# Side-chain choices in a minibinder for the flagellar chaperone FliS

The target is the flagellar secretion chaperone FliS from Nitrospirota, possibly one domain of it: MLTSYTRQYQQTQIMTSSGVQIVVLLYDAAIQSIELARRGIETNNLQDKGRFLGRAISIVGELNSVLDFERGGEIARSLRRLYEYMLTELVAANARHNTRHLDGPLRCLTTLRDGWREVAAQQQTPVAAGR

The starting design is a 64-residue minibinder: DLSPSEQLKNMYKAIKEAIKKHPKDKKGLKAKLIFFRPFVKIFDDEEGKKQFKELKKLYEKATA

Here is the predicted structure of the unmutated complex.
Amino acid sequence: MLTSYTRQYQQTQIMTSSGVQIVVLLYDAAIQSIELARRGIETNNLQDKGRFLGRAISIVGELNSVLDFERGGEIARSLRRLYEYMLTELVAANARHNTRHLDGPLRCLTTLRDGWREVAAQQQTPVAAGR
Amino acid sequence: DLSPSEQLKNMYKAIKEAIKKHPKDKKGLKAKLIFFRPFVKIFDDEEGKKQFKELKKLYEKATA
Repeated sequence: MLTSYTRQYQQTQIMTSSGVQIVVLLYDAAIQSIELARRGIETNNLQDKGRFLGRAISIVGELNSVLDFERGGEIARSLRRLYEYMLTELVAANARHNTRHLDGPLRCLTTLRDGWREVAAQQQTPVAAGR
Repeated sequence: DLSPSEQLKNMYKAIKEAIKKHPKDKKGLKAKLIFFRPFVKIFDDEEGKKQFKELKKLYEKATA
């Protein structure tokens, strides 16, 4: 599932108008992985914790690696800093078995996802003339 | 190395310049505003809140 989404993200990002929708799917997958990792920590399931934090780290790392600073400018630079913050916290959550490190990444991902969803809706709906 | 307020100020300046130079690019300007607001929320920055309100007014006037 994760590998398929990652490859689809890379292949469609530059070729179709649906690339923003793929980003939303990646955000949803990262959020779900973090929530599952939280449950793993809370239930002392260290295998689930490691698996789902690993997945979340992989997704956020991929999002970070494909940033386009030429087209994105200061927004892309700020996204890079947020992704690096999230990666640091996700690694710490794993290393220290501590769900407090998940709160920041979840808040950032949820808030940013709302922005990506709005962009996706804008690209699929024509702007009404004079409205 | 850049503080949240410095990051917001850089984004604010860039978006303000884009509104001035490319007022006919409604979709591009709208997308920039859509992404500026999440950063204001994440950083919980008071100056950023004022910057967002100003940019929104400038966008609305330029694209009216």

The site lies on helical parts of FliS. One stretch contributes Glu74, Ile75, Ser78, Leu79, Arg81 and Leu82, and the other contributes Arg107, Cys108, Thr111, Leu112, Gly115, Trp116, Glu118, Val119, Gln122 and Gln123.

Every structure here is modeled, and every verdict on binding is a prediction drawn from the modeled interface, with nothing measured. Each variant is made from the running best and compared with it. At the outset that is the starting design, which the model cannot place reliably on the target.

## The binder's amino-terminal region and helix 2

The variant with L2D and Q7Y is disfavored by the calculation. In the binder's opening loop, a hydrophobic leucine becomes an acid, while in helix 1 a glutamine becomes a bulky aromatic. The binder has no dependable position on FliS before or after, so contacts cannot explain the result or say which mutation matters. Neither is kept.

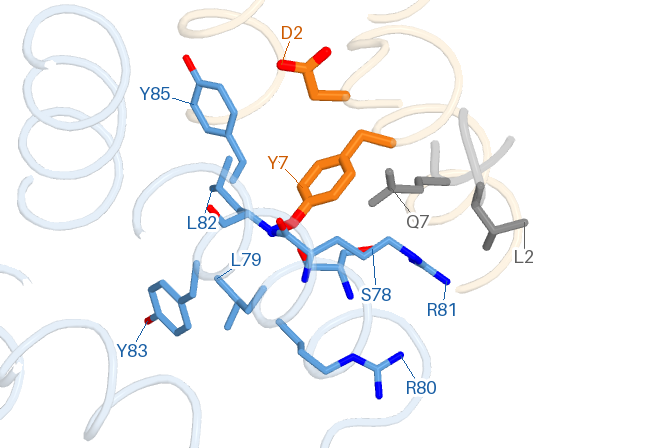
Binder mutations Q7Y and L2D are shown with target residues including Ser78, Arg81 and Leu82, with old side chains in gray, new ones in orange and the target's residues in blue. Throughout, dashed lines are the polar contacts of just the one model drawn; the text goes by what most predictions agree on, which may be fewer bonds.

K32A with K41A underperforms in silico. Both mutations lie in helix 2 of the binder, and each trades a long, positively charged side chain for a methyl group. Alanine generally suits a helix, but the placement on the target remains uncertain, leaving no interface to interpret. Both lysines stay.

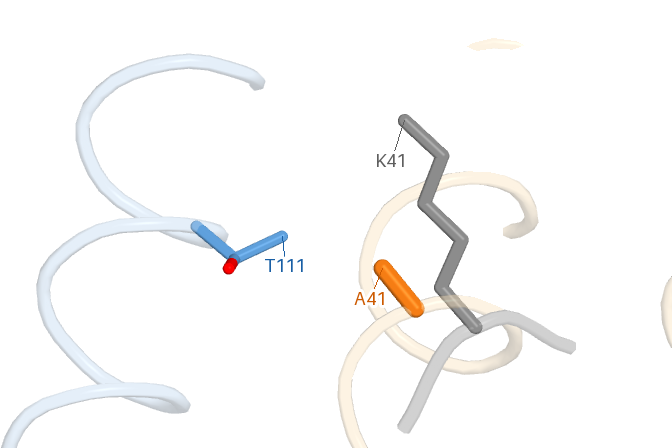
The binder's K41A mutation is shown with target Thr111.

The calculation disfavors I34D, also in helix 2. Aspartate replaces a branched hydrocarbon with a charge that is costly to bury, and it is a poorer helix former. Either property could contribute, but with no trustworthy complex for parent or variant, this is only a chemical guess. The starting design remains the running best.

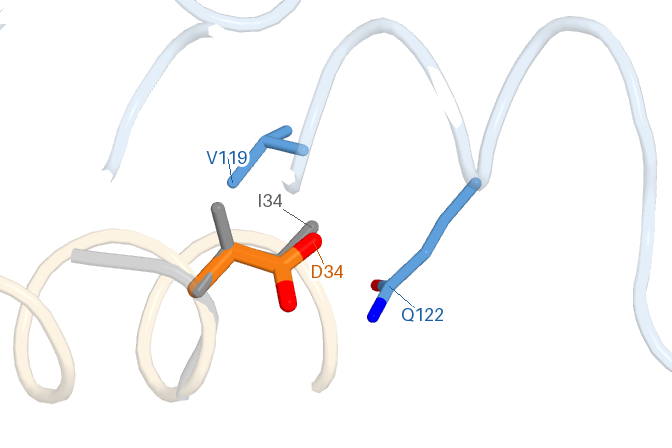
I34D is shown with target Val119 and Gln122, with the old binder laid onto the new pose.

## Helix 2 and the surface from Ile75 to Val119

F35L is strongly favored by the calculation. With leucine at this helix 2 position, the binder now takes up a well-defined place on FliS, and its Leu35 nestles against target Ile75, Trp116 and Val119. These nonpolar side chains, drawn from both stretches of the site, are natural partners for leucine. Phenylalanine is hydrophobic too, so the likely difference is size and shape: a smaller, more adaptable side chain may fit where a rigid ring cannot. That remains an inference, because the parent offers no reliable contacts for comparison. F35L is carried forward.

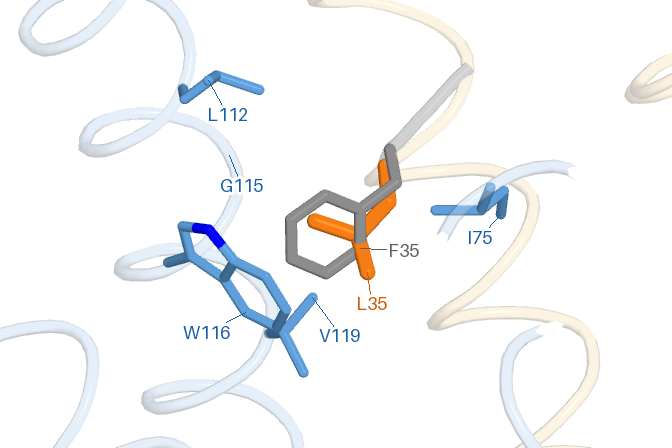
F35L is shown with target Ile75, Leu112, Gly115, Trp116 and Val119.

I42R underperforms in silico by a wide margin. In the running best, the binder's Ile42, farther along helix 2, sits among target Leu82, Cys108, Thr111 and Leu112 and makes a backbone hydrogen bond with Arg107. With arginine there, the model can no longer place the binder with confidence. A long, charged side chain probably cannot be accommodated in this largely nonpolar patch, and the nearby positive charge of target Arg107 may add to the penalty. Ile42 is retained.

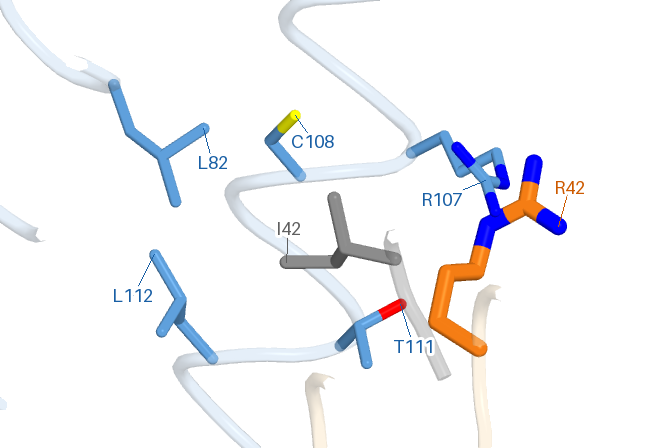
I42R is shown with target Leu82, Arg107, Cys108, Thr111 and Leu112, with the variant laid onto the earlier design's pose.

Together, K9L and P38S outperform the running best in silico. Position 9, in helix 1, makes no consistent contact with FliS as either lysine or leucine. In helix 2, the binder's Pro38 rests against target Thr111 and Leu112, whereas Ser38 only grazes those residues and Gly115. The surrounding interface shifts as well. Binder Lys27 now meets target Gln123, and binder Arg37 forms a salt bridge with target Glu118, while Leu35 loses touch with target Val119 and Phe39 with target Leu112.

Proline lacks a backbone amide hydrogen and tends to bend a helix, so removing it may let helix 2 settle differently along the target. Leu9 could instead help by stabilizing the binder itself. No variant separates the two, so the gain belongs to the pair, and both join F35L in the running best.

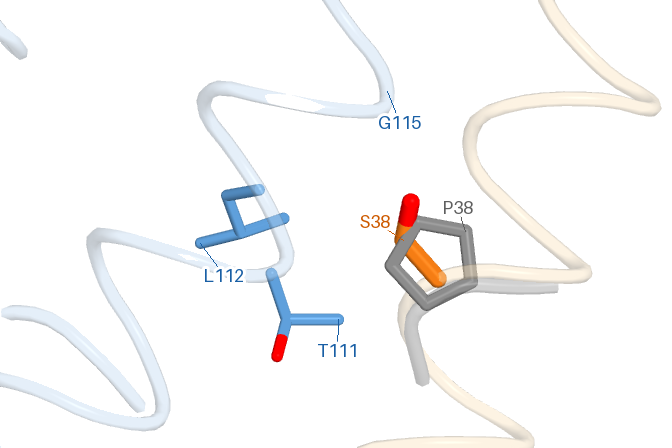
P38S is shown with target Thr111, Leu112 and Gly115.

The combination of I34V and R37F, both in helix 2, is disfavored by the calculation. Binder Val34 lies against the same target residues as Ile34, namely Gly115, Glu118 and Val119, but has one carbon fewer to cover them. Glycine has no side chain, so a shorter partner may leave space unfilled there. Phe37 gives up the salt bridge to target Glu118 and finds no lasting contact in its place. This variant alone cannot apportion the loss, and both mutations are dropped.

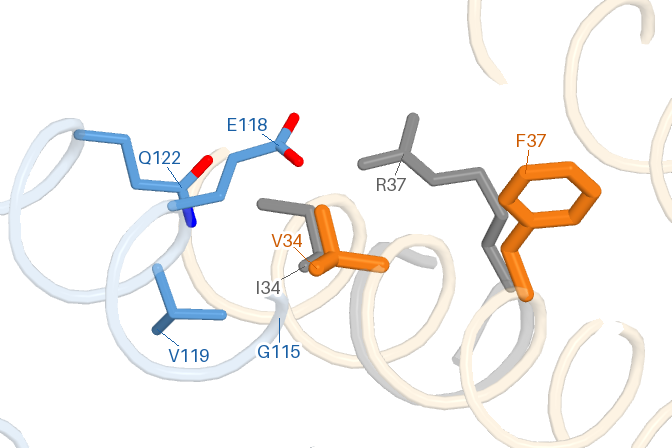
I34V and R37F are shown with target Gly115, Glu118, Val119 and Gln122.

D1E paired with F39M also falls short in silico. At the tip of the binder's opening loop, Asp1 forms a salt bridge with target Arg81, while Glu1 holds no regular contact despite having the same charge. In helix 2, binder Phe39 covers target Ser78, Leu79 and Leu82, and Met39 keeps Ser78 and Leu82 but no longer reaches Leu79. A broad ring may fill this surface better than a slim, flexible chain. The missing salt bridge is also a possible cause, and neither mutation is carried forward.

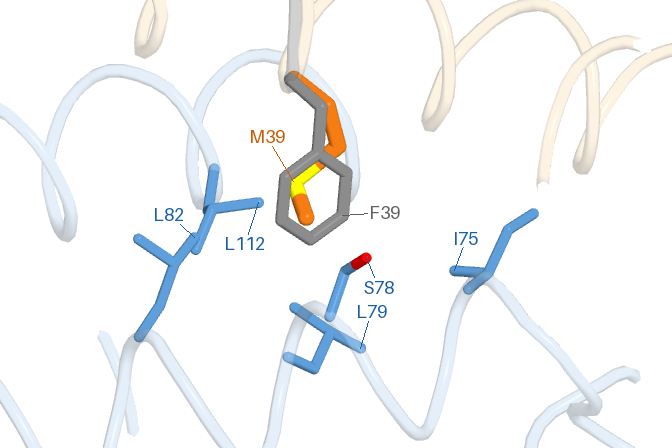
F39M is shown with target Ile75, Ser78, Leu79, Leu82 and Leu112.

The calculation disfavors A31L. The binder's Ala31, in helix 2, touches target Val119, and leucine keeps that contact while extending to target Met15. Added hydrophobic contact would ordinarily look attractive, so the contacts alone do not account for the decline. One possibility is that the helix approaches FliS closely here and a larger side chain crowds it. Alanine stays.

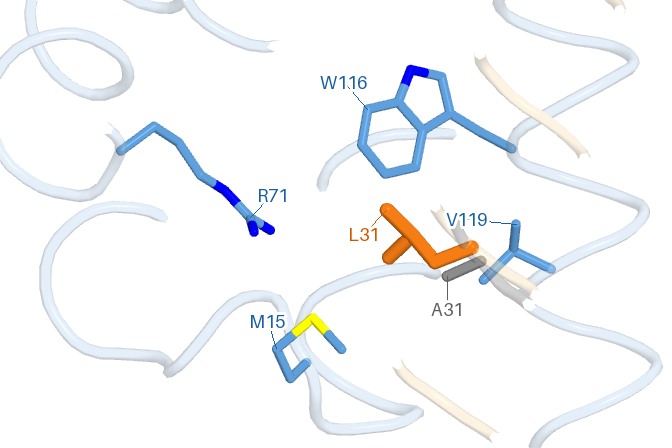
A31L is shown with target Met15, Arg71, Trp116 and Val119.

R37W leaves the predicted binding about where it was. The salt bridge from this helix 2 position of the binder to target Glu118 disappears, and tryptophan makes no persistent contact with FliS. The bridge therefore seems dispensable, as exposed charge pairs competing with water often are. This casts some suspicion on I34V in the earlier I34V and R37F variant, although phenylalanine need not behave like tryptophan. The running best keeps Arg37.

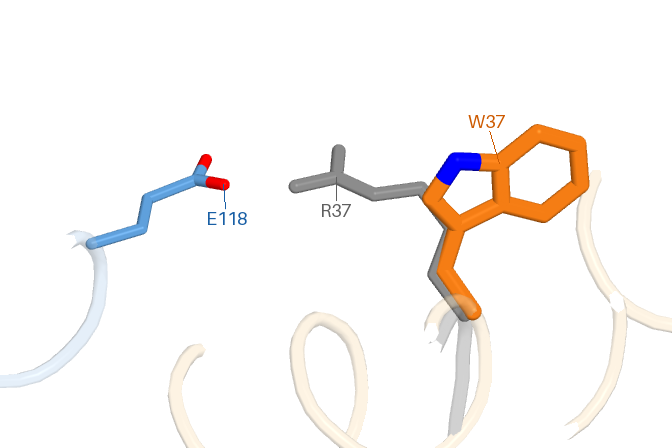
R37W is shown with target Glu118.

## The binder's loop and helices along Glu74 to Arg81

L2G is neither favored nor disfavored by the calculation. In the opening loop, binder Leu2 leans on target Arg81, and glycine makes only glancing contact there. The backbone hydrogen bond between binder Lys41 and target Arg107 is lost too. Neither interaction appears essential, and for Leu2 that would fit a mobile chain end at the rim of the interface. The mutation is not adopted.

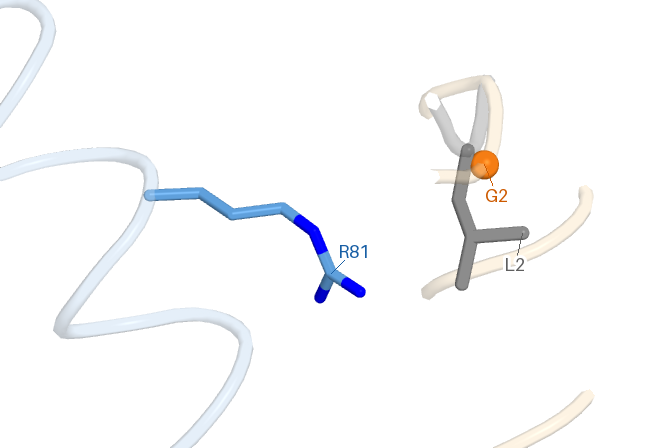
L2G is shown with target Arg81.

N10R performs about as well as the running best in silico. Asparagine and arginine at this helix 1 position of the binder both lie against target Glu74. A positive charge beside a glutamate might be expected to help, but no salt bridge appears in the model. Being near an opposite charge does not guarantee a useful pairing, and Asn10 remains.

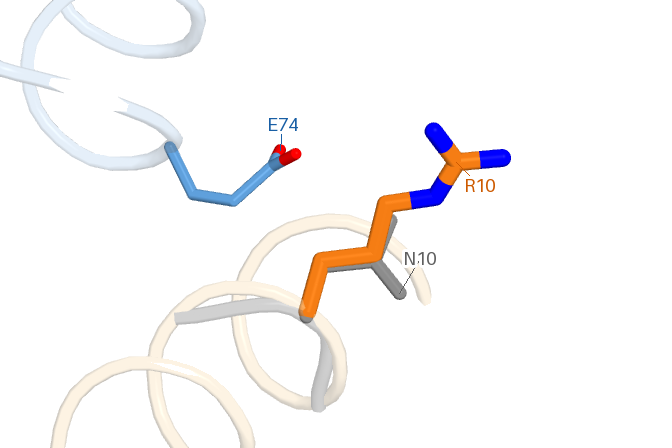
N10R is shown with target Glu74.

Next door in helix 1, M11L is disfavored by the calculation. Binder Leu11 touches target Glu74, Ile75 and Ser78, just as Met11 does. The differences are elsewhere: binder Gln7 loses its hydrogen bond to target Ser78, while binder Phe43 gains contact with target Leu82. Methionine is unbranched and flexible, so it may follow this surface more easily, with leucine nudging helix 1 enough to disturb Gln7. Methionine is kept.

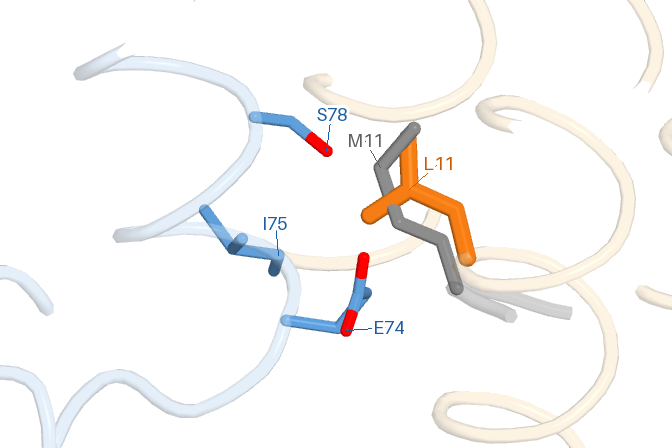
M11L is shown with target Glu74, Ile75 and Ser78.

The variant carrying Q7H and K32H is heavily disfavored by the calculation. In helix 1, binder His7 preserves the glutamine's hydrogen bond to target Ser78 and its contact with Arg81. In helix 2, binder His32 still meets target Ile75, as the lysine does. Elsewhere, binder Phe39 gains target Leu112 and Phe43 gains target Leu82, while Leu2 comes away from target Arg81.

These shifts do not explain so large a drop, particularly since L2G shows that the Leu2 contact can fade at little cost. Rigid rings may fit less well than the flexible chains they replace, but neither histidine can be singled out, and both are discarded.

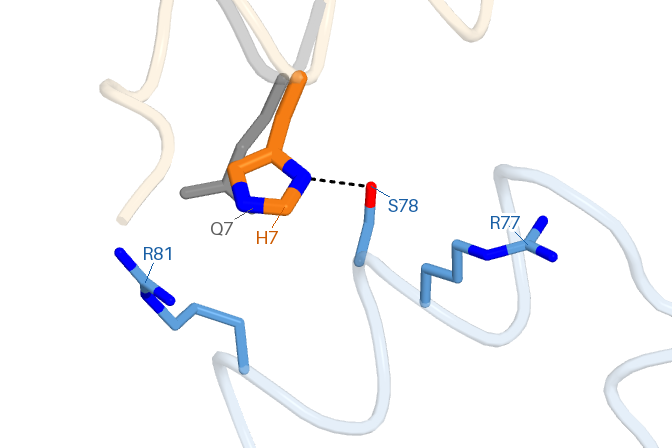
Q7H is shown with target Arg77, Ser78 and Arg81.

On its own, K32V underperforms in silico. The binder's Lys32 lies against target Ile75, which valine scarcely reaches. Lysine has a long hydrocarbon stem that can cover a nonpolar neighbor while its charge stays in water. Valine is shorter and also less suited to a helix, so either reach or helix stability may be at issue. The earlier alanine and histidine variants are consistent with a preference for lysine, though each includes a second mutation. Lys32 stays.

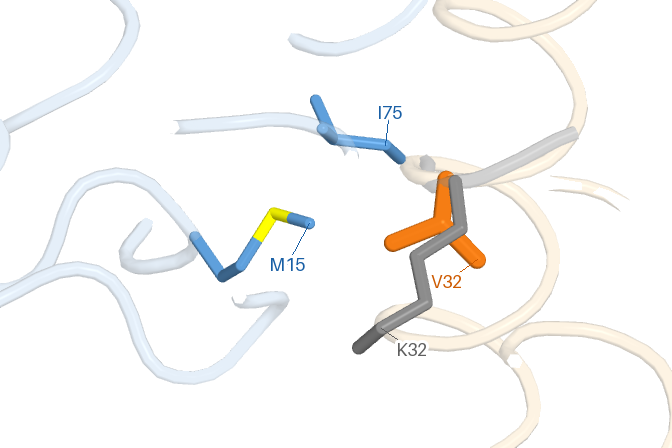
K32V is shown with target Met15 and Ile75.

A14K makes no appreciable difference in silico. Alanine and lysine at this helix 1 position of the binder both just brush target Glu74. As with N10R, offering that glutamate a positive charge yields no salt bridge, and the mutation is not kept.

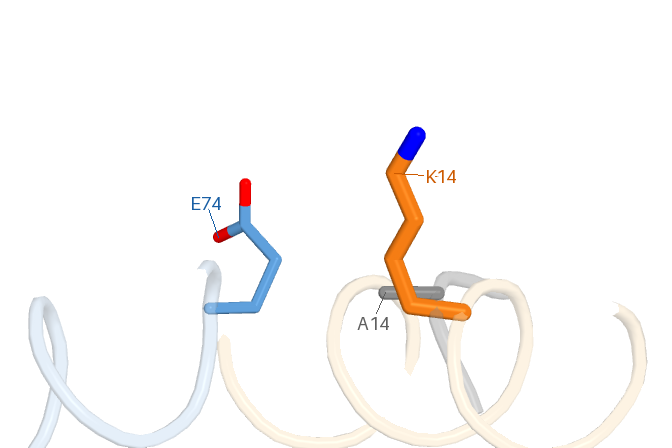
A14K is shown with target Glu74.

## What the predictions favor on FliS

The best design overall carries K9L, F35L and P38S, and it far outperforms the starting design in silico, with a confidently modeled interface.

Its sequence is: DLSPSEQLLNMYKAIKEAIKKHPKDKKGLKAKLILFRSFVKIFDDEEGKKQFKELKKLYEKATA

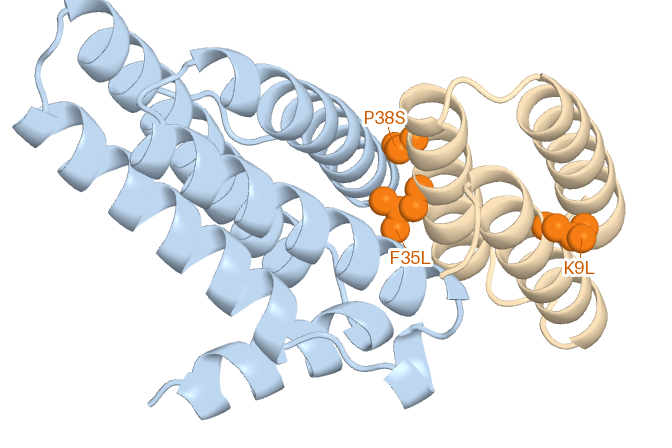
The whole final complex is shown with the target in pale blue, the binder in pale orange and the side chains that differ from the start as orange spheres.

The predictions favor an interface built around well-fitted nonpolar side chains on binder helix 2. The clearest preferences are leucine at position 35, against target Ile75 and Trp116, and isoleucine at 42, among target Leu82, Cys108, Thr111 and Leu112. Position 31 is best left small opposite target Val119, and a long lysine at 32 suits target Ile75. On helix 1, flexible Met11 is preferred to leucine beside target Ile75 and Ser78.

Other preferences rest on paired mutations and are less certain. They include Ile34 over target Gly115 and Val119, Phe39 over target Leu79 and Leu82, Gln7 at target Ser78, Asp1 at target Arg81, and Ser38 together with Leu9.

The rim appears more forgiving: Leu2 and Arg37 can each be replaced with little predicted effect, and positive charges at 10 or 14 gain nothing from target Glu74. The predictions argue against phenylalanine at 35, arginine at 42, extra bulk at 31, a short branched side chain at 32, and histidines at 7 and 32 together. Aspartate at 34 is also disfavored, though only in a design whose placement is uncertain.